# Changing a minibinder against a CENP-V/GFA domain protein

The target is a CENP-V/GFA domain-containing protein from Eurotiomycetes, possibly a single domain of it, and the binder is an 82-residue miniprotein.

Target: MDTVKGSCLCSAITFSVQGAPENVMQCFCTHCAKNAGAPYQYVAKFKTEQVQVSDPQDARKTYVLNDTMSGSDKHKVFCGVCGCTLWTIPMRHGGTHYVVRTALIDNG

Starting binder: VSFIREFERKYSRFATALNAALREVNPFIKLILPYLAEDSELIIEIYVKASEEEIKEFRKIVEKLAKIYGIFDYILEIKQLN

Here is the predicted structure of the unmutated complex.
């Protein structure tokens, strides 16, 4: 079983991911650019059961995006200590996936 | 080699060059490149409000850059915004 780990900038929130994502995406849209502070964002789509989160300080914060092309909310999850964006959760199917910023995943 | 790093190695330079080239034609395009794990399939999605002439040019740019970067297996989807 292939397991990789990651964290926010300050490591208050850590996570592990098991298995392969459904997809990886390089996205140049405006929302992704603003989230990344860059012309694009790399993300990987995982089912929630693939991701284990450790947040002993309860640092996670959520920003709700309700102006989306799909018409469904997206929950942007970030660290309240360092401000680092971790993932979005599309709510189309009740929150079945984490769309994780791949830059936060340690590979090695 | 992880699937995430495979995308970065194989497609990142192409995606960056493609975005720049498409925006020379129309600076309002939105480019998204999903790489699907099931079949290792690259999809090139271009969202744009553009003329038929611009759309023809986008197709030529994709074909040209894909050849330069050695990318031969992809699906191009141009999604016209009305």

The site centres on a target strand running from Glu22 to Cys27, followed by Phe28 in a loop. The binder's first strand lies alongside it, with Leu31, Leu33, Tyr35 and the loop residue Ala37 making backbone hydrogen bonds to target Phe28, Gln26, Val24 and Glu22, respectively. The binder's first helix covers the neighbouring surface, including target Val24, Tyr42 and Ala44.

All structures and binding outcomes here come from computer prediction, not measurement. Each round starts from the best design so far and is compared with it, and changes carry forward only if they outperform it. Residues belong to the binder unless marked as the target's.

## Round 1: E8I/P34I

Q: What do isoleucines do in place of a helix glutamate and a strand proline?

A: The pair underperforms in silico. Ile8 rests on target Tyr42, as Glu8 did. Pro34 only grazed the target, whereas Ile34, which has the backbone NH that proline lacks, hydrogen-bonds to target Gln26. However, Leu31 loses its backbone bond and packing with target Phe28, and Phe7 leaves target Tyr42. These losses may outweigh the gains, though neither change can be singled out.

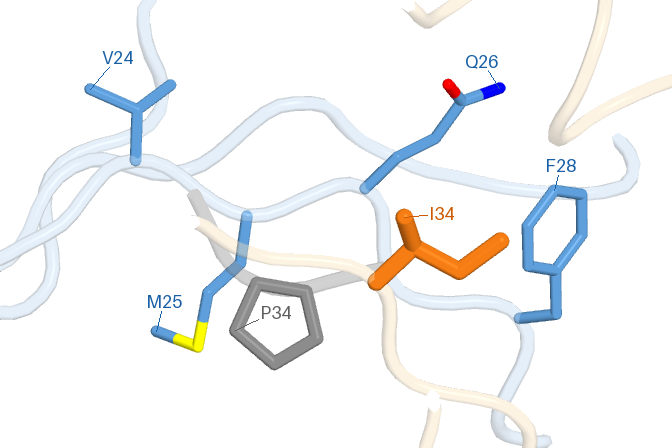
P34I beside target Val24, Met25, Gln26 and Phe28, with the old side chain gray, the new one orange and target residues blue. These views use one predicted model apiece and draw its polar contacts as dashes; the text goes by what most predictions agree on, which may be fewer bonds.

## Round 2: A37S

Q: Does a hydroxyl in the loop after the first strand matter?

A: Computed binding stays about level. Ser37 keeps alanine's backbone bond to target Glu22 and adds side-chain bonds to the backbone of target Pro21 and Glu22. These may simply replace bonds to water.

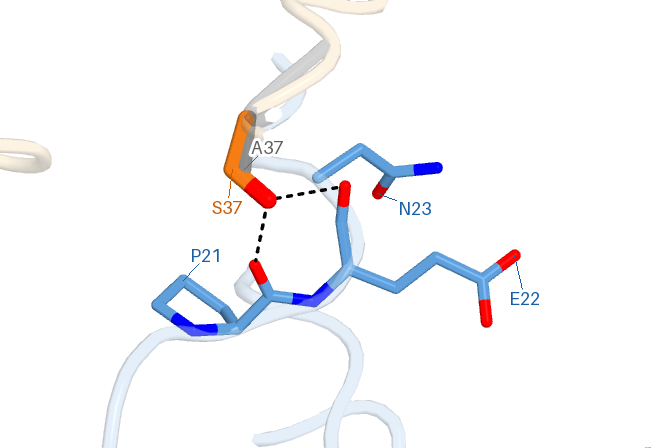
A37S next to target Pro21, Glu22 and Asn23.

## Round 3: L33V/P34I

Q: How do two neighbouring β-branched residues fare in the strand?

A: They are predicted to boost binding, and this becomes the best design so far. Val33 gives up leucine's contact with target Phe28 but keeps the backbone bond to target Gln26. Ile34 packs against target Asn23 and Met25, while Ser12 and Thr16 gain hydrogen bonds to target Gln26.

Valine and isoleucine both favor extended strands, which may help the pairing. Since P34I also appeared in round 1, its effect seems to depend on the accompanying change.

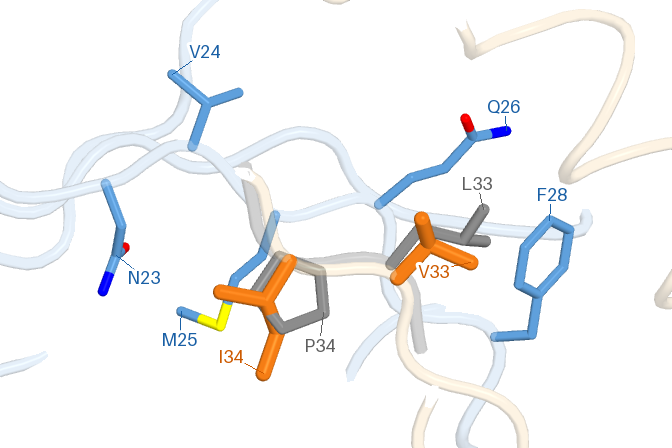
L33V/P34I along target Asn23 to Gln26 and Phe28.

## Round 4: E8K

Q: What follows from reversing the charge at helix position 8?

A: Computed binding goes up, and Lys8 joins Val33 and Ile34 in the best design so far. Glu8 was by now hardly in contact with target Tyr42. Lysine lays its long chain against that ring and hydrogen-bonds to the backbone of target Gly108. The benefit could come from these contacts, from removing the negative charge, or both.

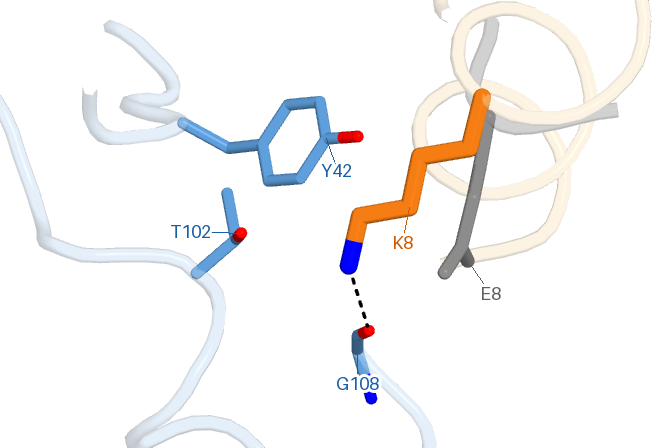
E8K with target Tyr42, Thr102 and Gly108.

## Round 5: A37S/S51T

Q: What happens with serine at 37 and threonine at 51, both in loops?

A: The design underperforms badly in silico. Ala37 packed against target Glu22 and bonded to its backbone, but Ser37 has no lasting contact. Position 51 makes none before or after. Ile32 now forms a backbone bond with target Phe28, originally Leu31's partner, suggesting that the strand has slipped out of register. Phe3 also loses target Asn23.

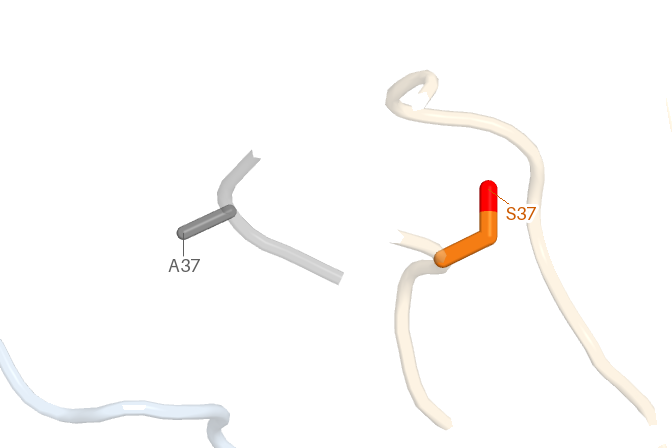
A37S, with the old binder superimposed on the new pose and no target residue near enough to draw.

## Round 6: I4H

Q: How does histidine compare with isoleucine early in the helix?

A: It is predicted to diminish binding. Ile4 sits among target Val24, Ala44 and Thr102. His4 misses target Ala44, and nearby Phe3 loses target Asn23. A flat, polar ring probably fits this largely nonpolar patch less well.

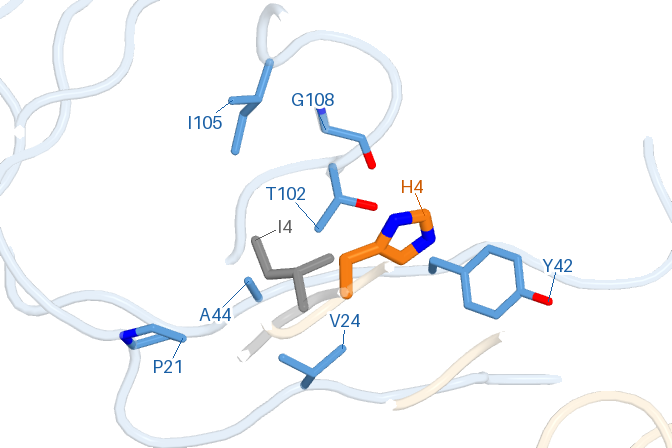
I4H amid target residues including Val24, Tyr42, Ala44 and Thr102.

## Round 7: V1Y

Q: What does a large aromatic do at the binder's N-terminus?

A: Computed binding goes down. Val1 touches target Val4 and Asn107. Tyr1 reaches further, adding packing with target Pro21 and Phe46 and bonds to the backbone of target Gly19 and Asn107. Ile4 loses target Ala44, as position 4 did in round 6, so the new contacts may come at the expense of the helix's fit.

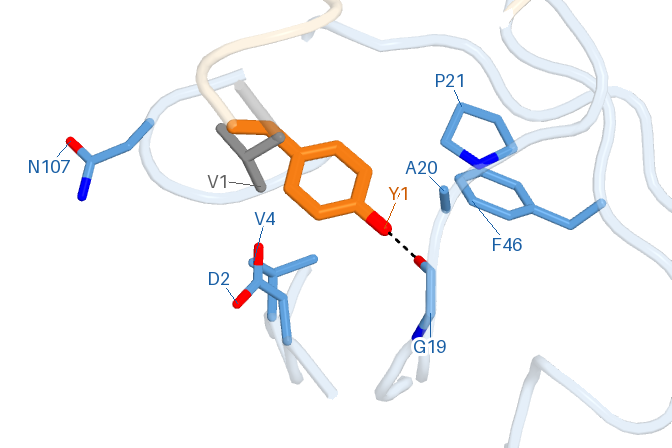
V1Y near target Val4, Gly19, Pro21, Phe46 and Asn107.

## Round 8: S12E/I34D

Q: How does the interface respond to one acid in the helix and another in the strand?

A: Computed binding falls steeply. Glu12 trades serine's bonds to target Gln26 and Tyr42 for one to target Tyr40. Asp34 bonds to target Asn23 and still touches target Met25. Holding charges against these uncharged surfaces is probably costly, and aspartate is a poor strand former, but the two effects cannot be separated.

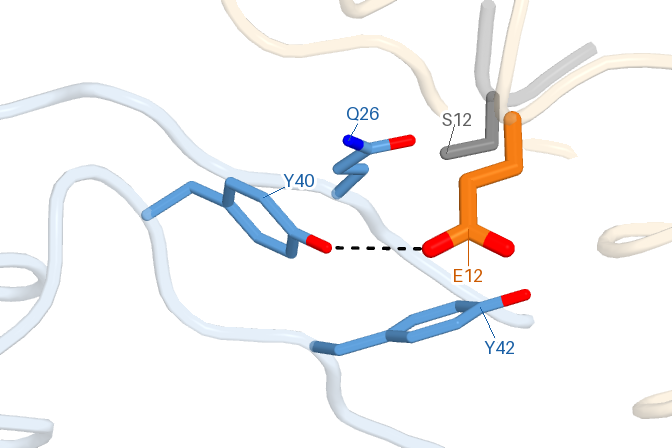
S12E with target Gln26, Tyr40 and Tyr42.

## Round 9: L31E/I32L

Q: What comes of glutamate and leucine near the start of the strand?

A: The pair is predicted to diminish binding greatly. Glu31 touches target Cys29 instead of pairing with target Phe28. Leu32 takes over that pairing and abandons isoleucine's contacts with target Met25 and Cys27. Phe3 and Ile4 both lose target Val24, so the apparent slip reaches the helix too.

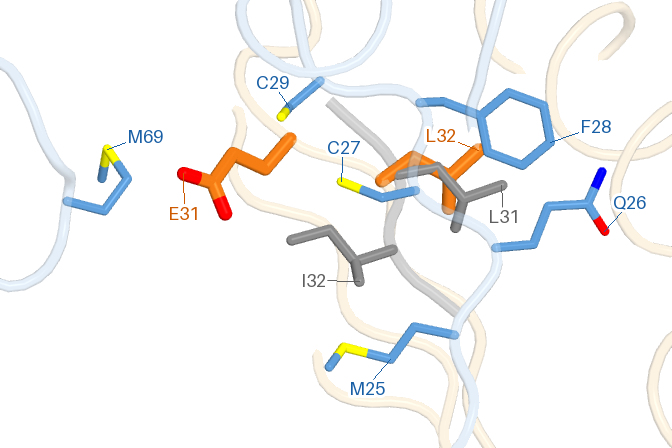
I32L and L31E beside target Met25 to Cys29 and Met69.

## Round 10: F7R/I34D

Q: What is the effect of arginine in the helix together with aspartate in the strand?

A: This design underperforms by a wide margin in silico. Phe7 spans target Val24, Met25, Gln26 and Tyr42, whereas Arg7 settles against nothing. Asp34 keeps isoleucine's partners, target Asn23 and Met25, and bonds to the former. Losing the central ring is a plausible cause, but I34D was also in round 8 and may share the responsibility.

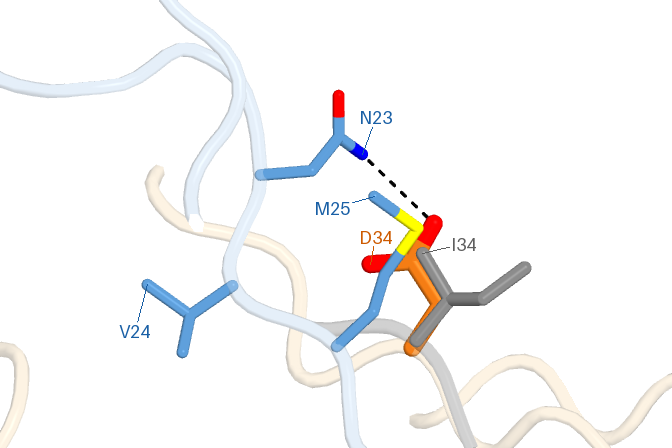
I34D facing target Asn23, Val24 and Met25.

## Round 11: A37S

Q: How does serine at 37 behave alone, now with Lys8, Val33 and Ile34 present?

A: Computed binding drops sharply. Position 37 again lets go of target Glu22, Ile32 pairs with target Phe28, and Ile4 loses target Val24. A37S alone is therefore enough to account for round 5. It made little difference in round 2, so its effect depends on the surrounding sequence, for reasons the contacts leave unclear.

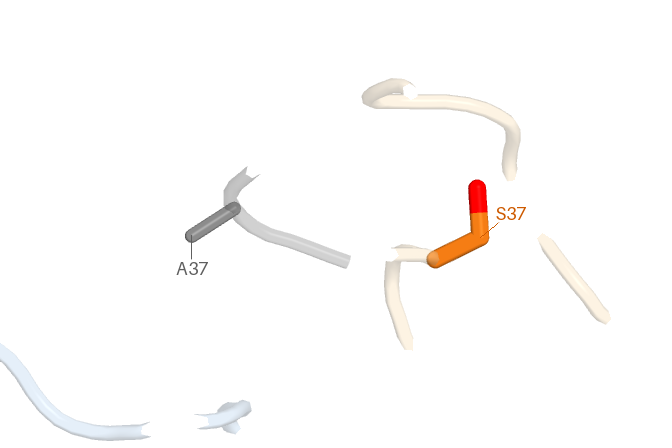
A37S, with the earlier binder overlaid on the new pose and no target residue within drawing range.

## Round 12: V33M

Q: What does a longer, unbranched side chain do at mid-strand?

A: Methionine underperforms valine in silico. Met33 packs against target Met25 and Cys27 but loses valine's backbone bond to target Gln26. Those were Ile32's packing partners, and Ile32 now bonds to target Phe28, again suggesting a one-residue slip. Valine may hold the register better.

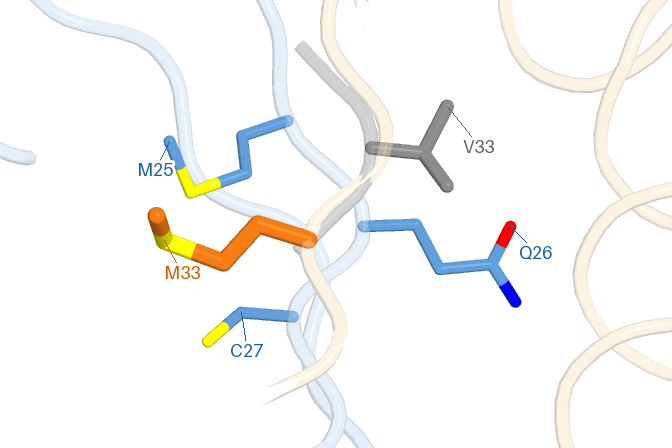
V33M against target Met25, Gln26 and Cys27.

## Round 13: R5Q/I34L

Q: How do glutamine in the helix and leucine in the strand work together?

A: A large loss of binding is predicted. Gln5 preserves arginine's bond to the backbone of target Asn107. Leu34 exchanges packing with target Asn23 and Met25 for a backbone bond to target Gln26, which Ser12 and Thr16 both release. The rearranged strand points toward I34L, although it is not tested alone.

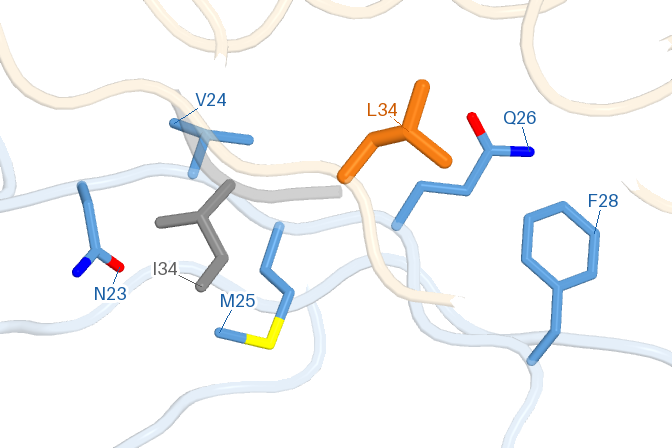
I34L beside target Asn23 to Gln26 and Phe28.

## Round 14: F3D

Q: What happens when the helix's first phenylalanine becomes aspartate?

A: Computed binding goes down. Phe3 covers target Pro21, Asn23 and Val24, while Asp3 reaches only the proline. Ala37 also loses its backbone bond to target Glu22, so the ring may help secure that end of the strand.

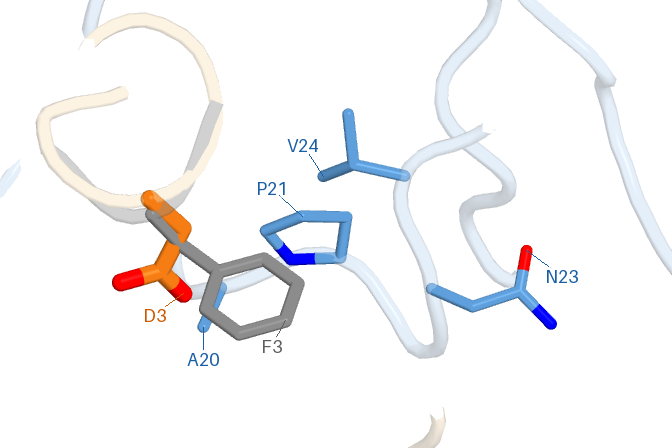
F3D near target Ala20, Pro21, Asn23 and Val24.

## Round 15: S12G/Y35D

Q: What do glycine in the helix and aspartate late in the strand bring?

A: Predicted binding is essentially unchanged. Gly12 only brushes serine's partners, target Gln26 and Tyr42. Asp35 replaces tyrosine's backbone bond to target Val24 with a bond to target Asn23 and packing against target Met25. Ile32 pairs with target Phe28 once more, so a slip does not always carry a penalty. The contacts do not reveal why this one is tolerated.

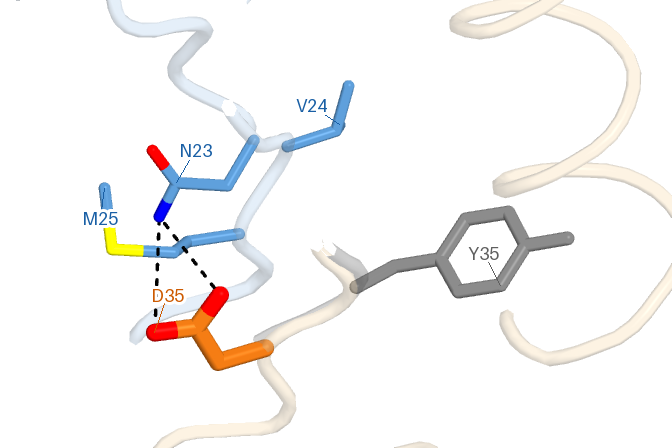
Y35D alongside target Asn23, Val24 and Met25.

## Round 16: S12G

Q: And what does glycine at 12 do by itself?

A: It performs about as well as serine in silico. The hydrogen bonds to target Gln26 and Tyr42 disappear with no other contacts shifting, which suggests that they contribute little.

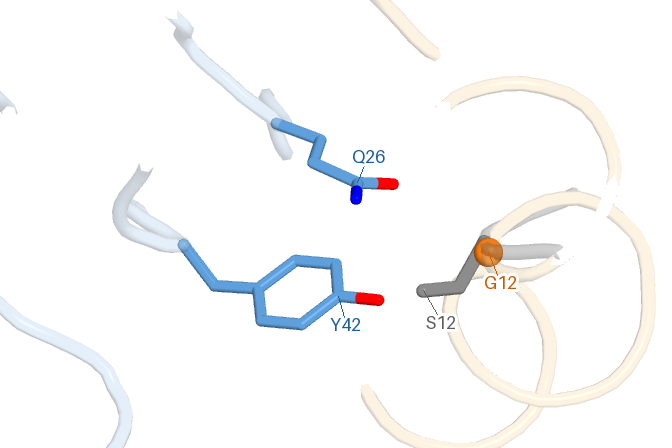
S12G with target Gln26 and Tyr42.

## Round 17: F3L/A37V

Q: How do two nonpolar swaps fare, one in the helix and one in the loop?

A: Together they are predicted to diminish binding severely. Leu3 retains phenylalanine's contacts with target Pro21, Asn23 and Val24. Val37 loses alanine's backbone bond to target Glu22 and only skims it, while Val1 and Arg5 leave target Asn107. Given round 11, position 37 is the likelier cause, though F3L cannot be excluded.

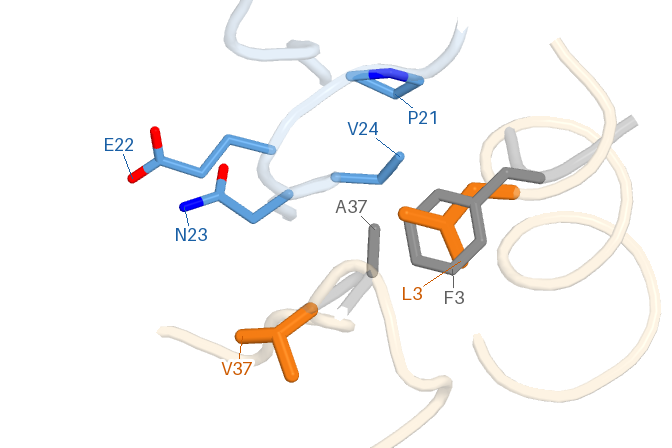
F3L/A37V around target Pro21, Glu22, Asn23 and Val24.

## Round 18: K8I/K30Q

Q: What results from replacing two interface lysines with uncharged residues?

A: Computed binding holds roughly steady. Ile8 stays on target Tyr42 without the bond to target Gly108. Gln30 keeps lysine's contacts with target Cys29 and Met69 and adds bonds to target Thr30. Either the two changes offset each other or neither matters much.

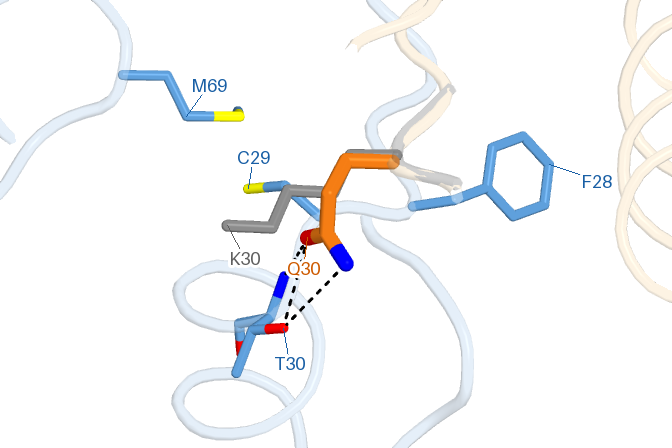
K30Q with target Phe28, Cys29, Thr30 and Met69.

## What this target wants

The overall best design is that of round 4, carrying E8K/L33V/P34I. It far outperforms the starting binder in silico, and its interface is predicted with confidence.

Final binder: VSFIREFKRKYSRFATALNAALREVNPFIKLIVIYLAEDSELIIEIYVKASEEEIKEFRKIVEKLAKIYGIFDYILEIKQLN

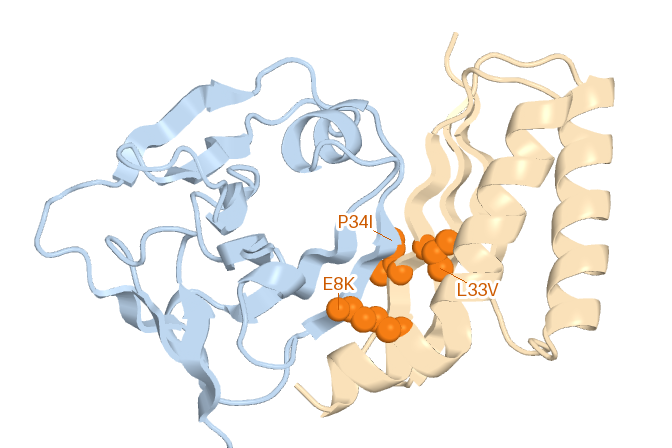
The final complex, with the target pale blue, the binder pale orange and side chains that differ from the start as orange spheres.

The predictions favor a strand paired with the target from Phe28 to Glu22 through binder positions 31, 33, 35 and 37. The preferred sequence has nonpolar Leu31 and Ile32, β-branched Val33 and Ile34, and a small alanine at 37. Positions 32 and 34 pack around target Met25.

On the helix, they favor nonpolar cover for target Val24 and its neighbours: aromatic Phe3 and Phe7, with aliphatic Ile4. Position 8 does better with lysine than glutamate against target Tyr42, and isoleucine is tolerated there alongside Gln30. Position 12 accepts serine or glycine.

The predictions argue against tyrosine at 1, aspartate at 3, histidine at 4, methionine at 33 and, with the final strand, serine at 37. Glutamate at 12 or 31, arginine at 7, aspartate or leucine at 34 and valine at 37 also look risky, though each was tried only in a pair. Extra hydrogen bonds are an unreliable guide to computed binding here, and keeping the strand paired and the helix's nonpolar side chains seated is the safer course.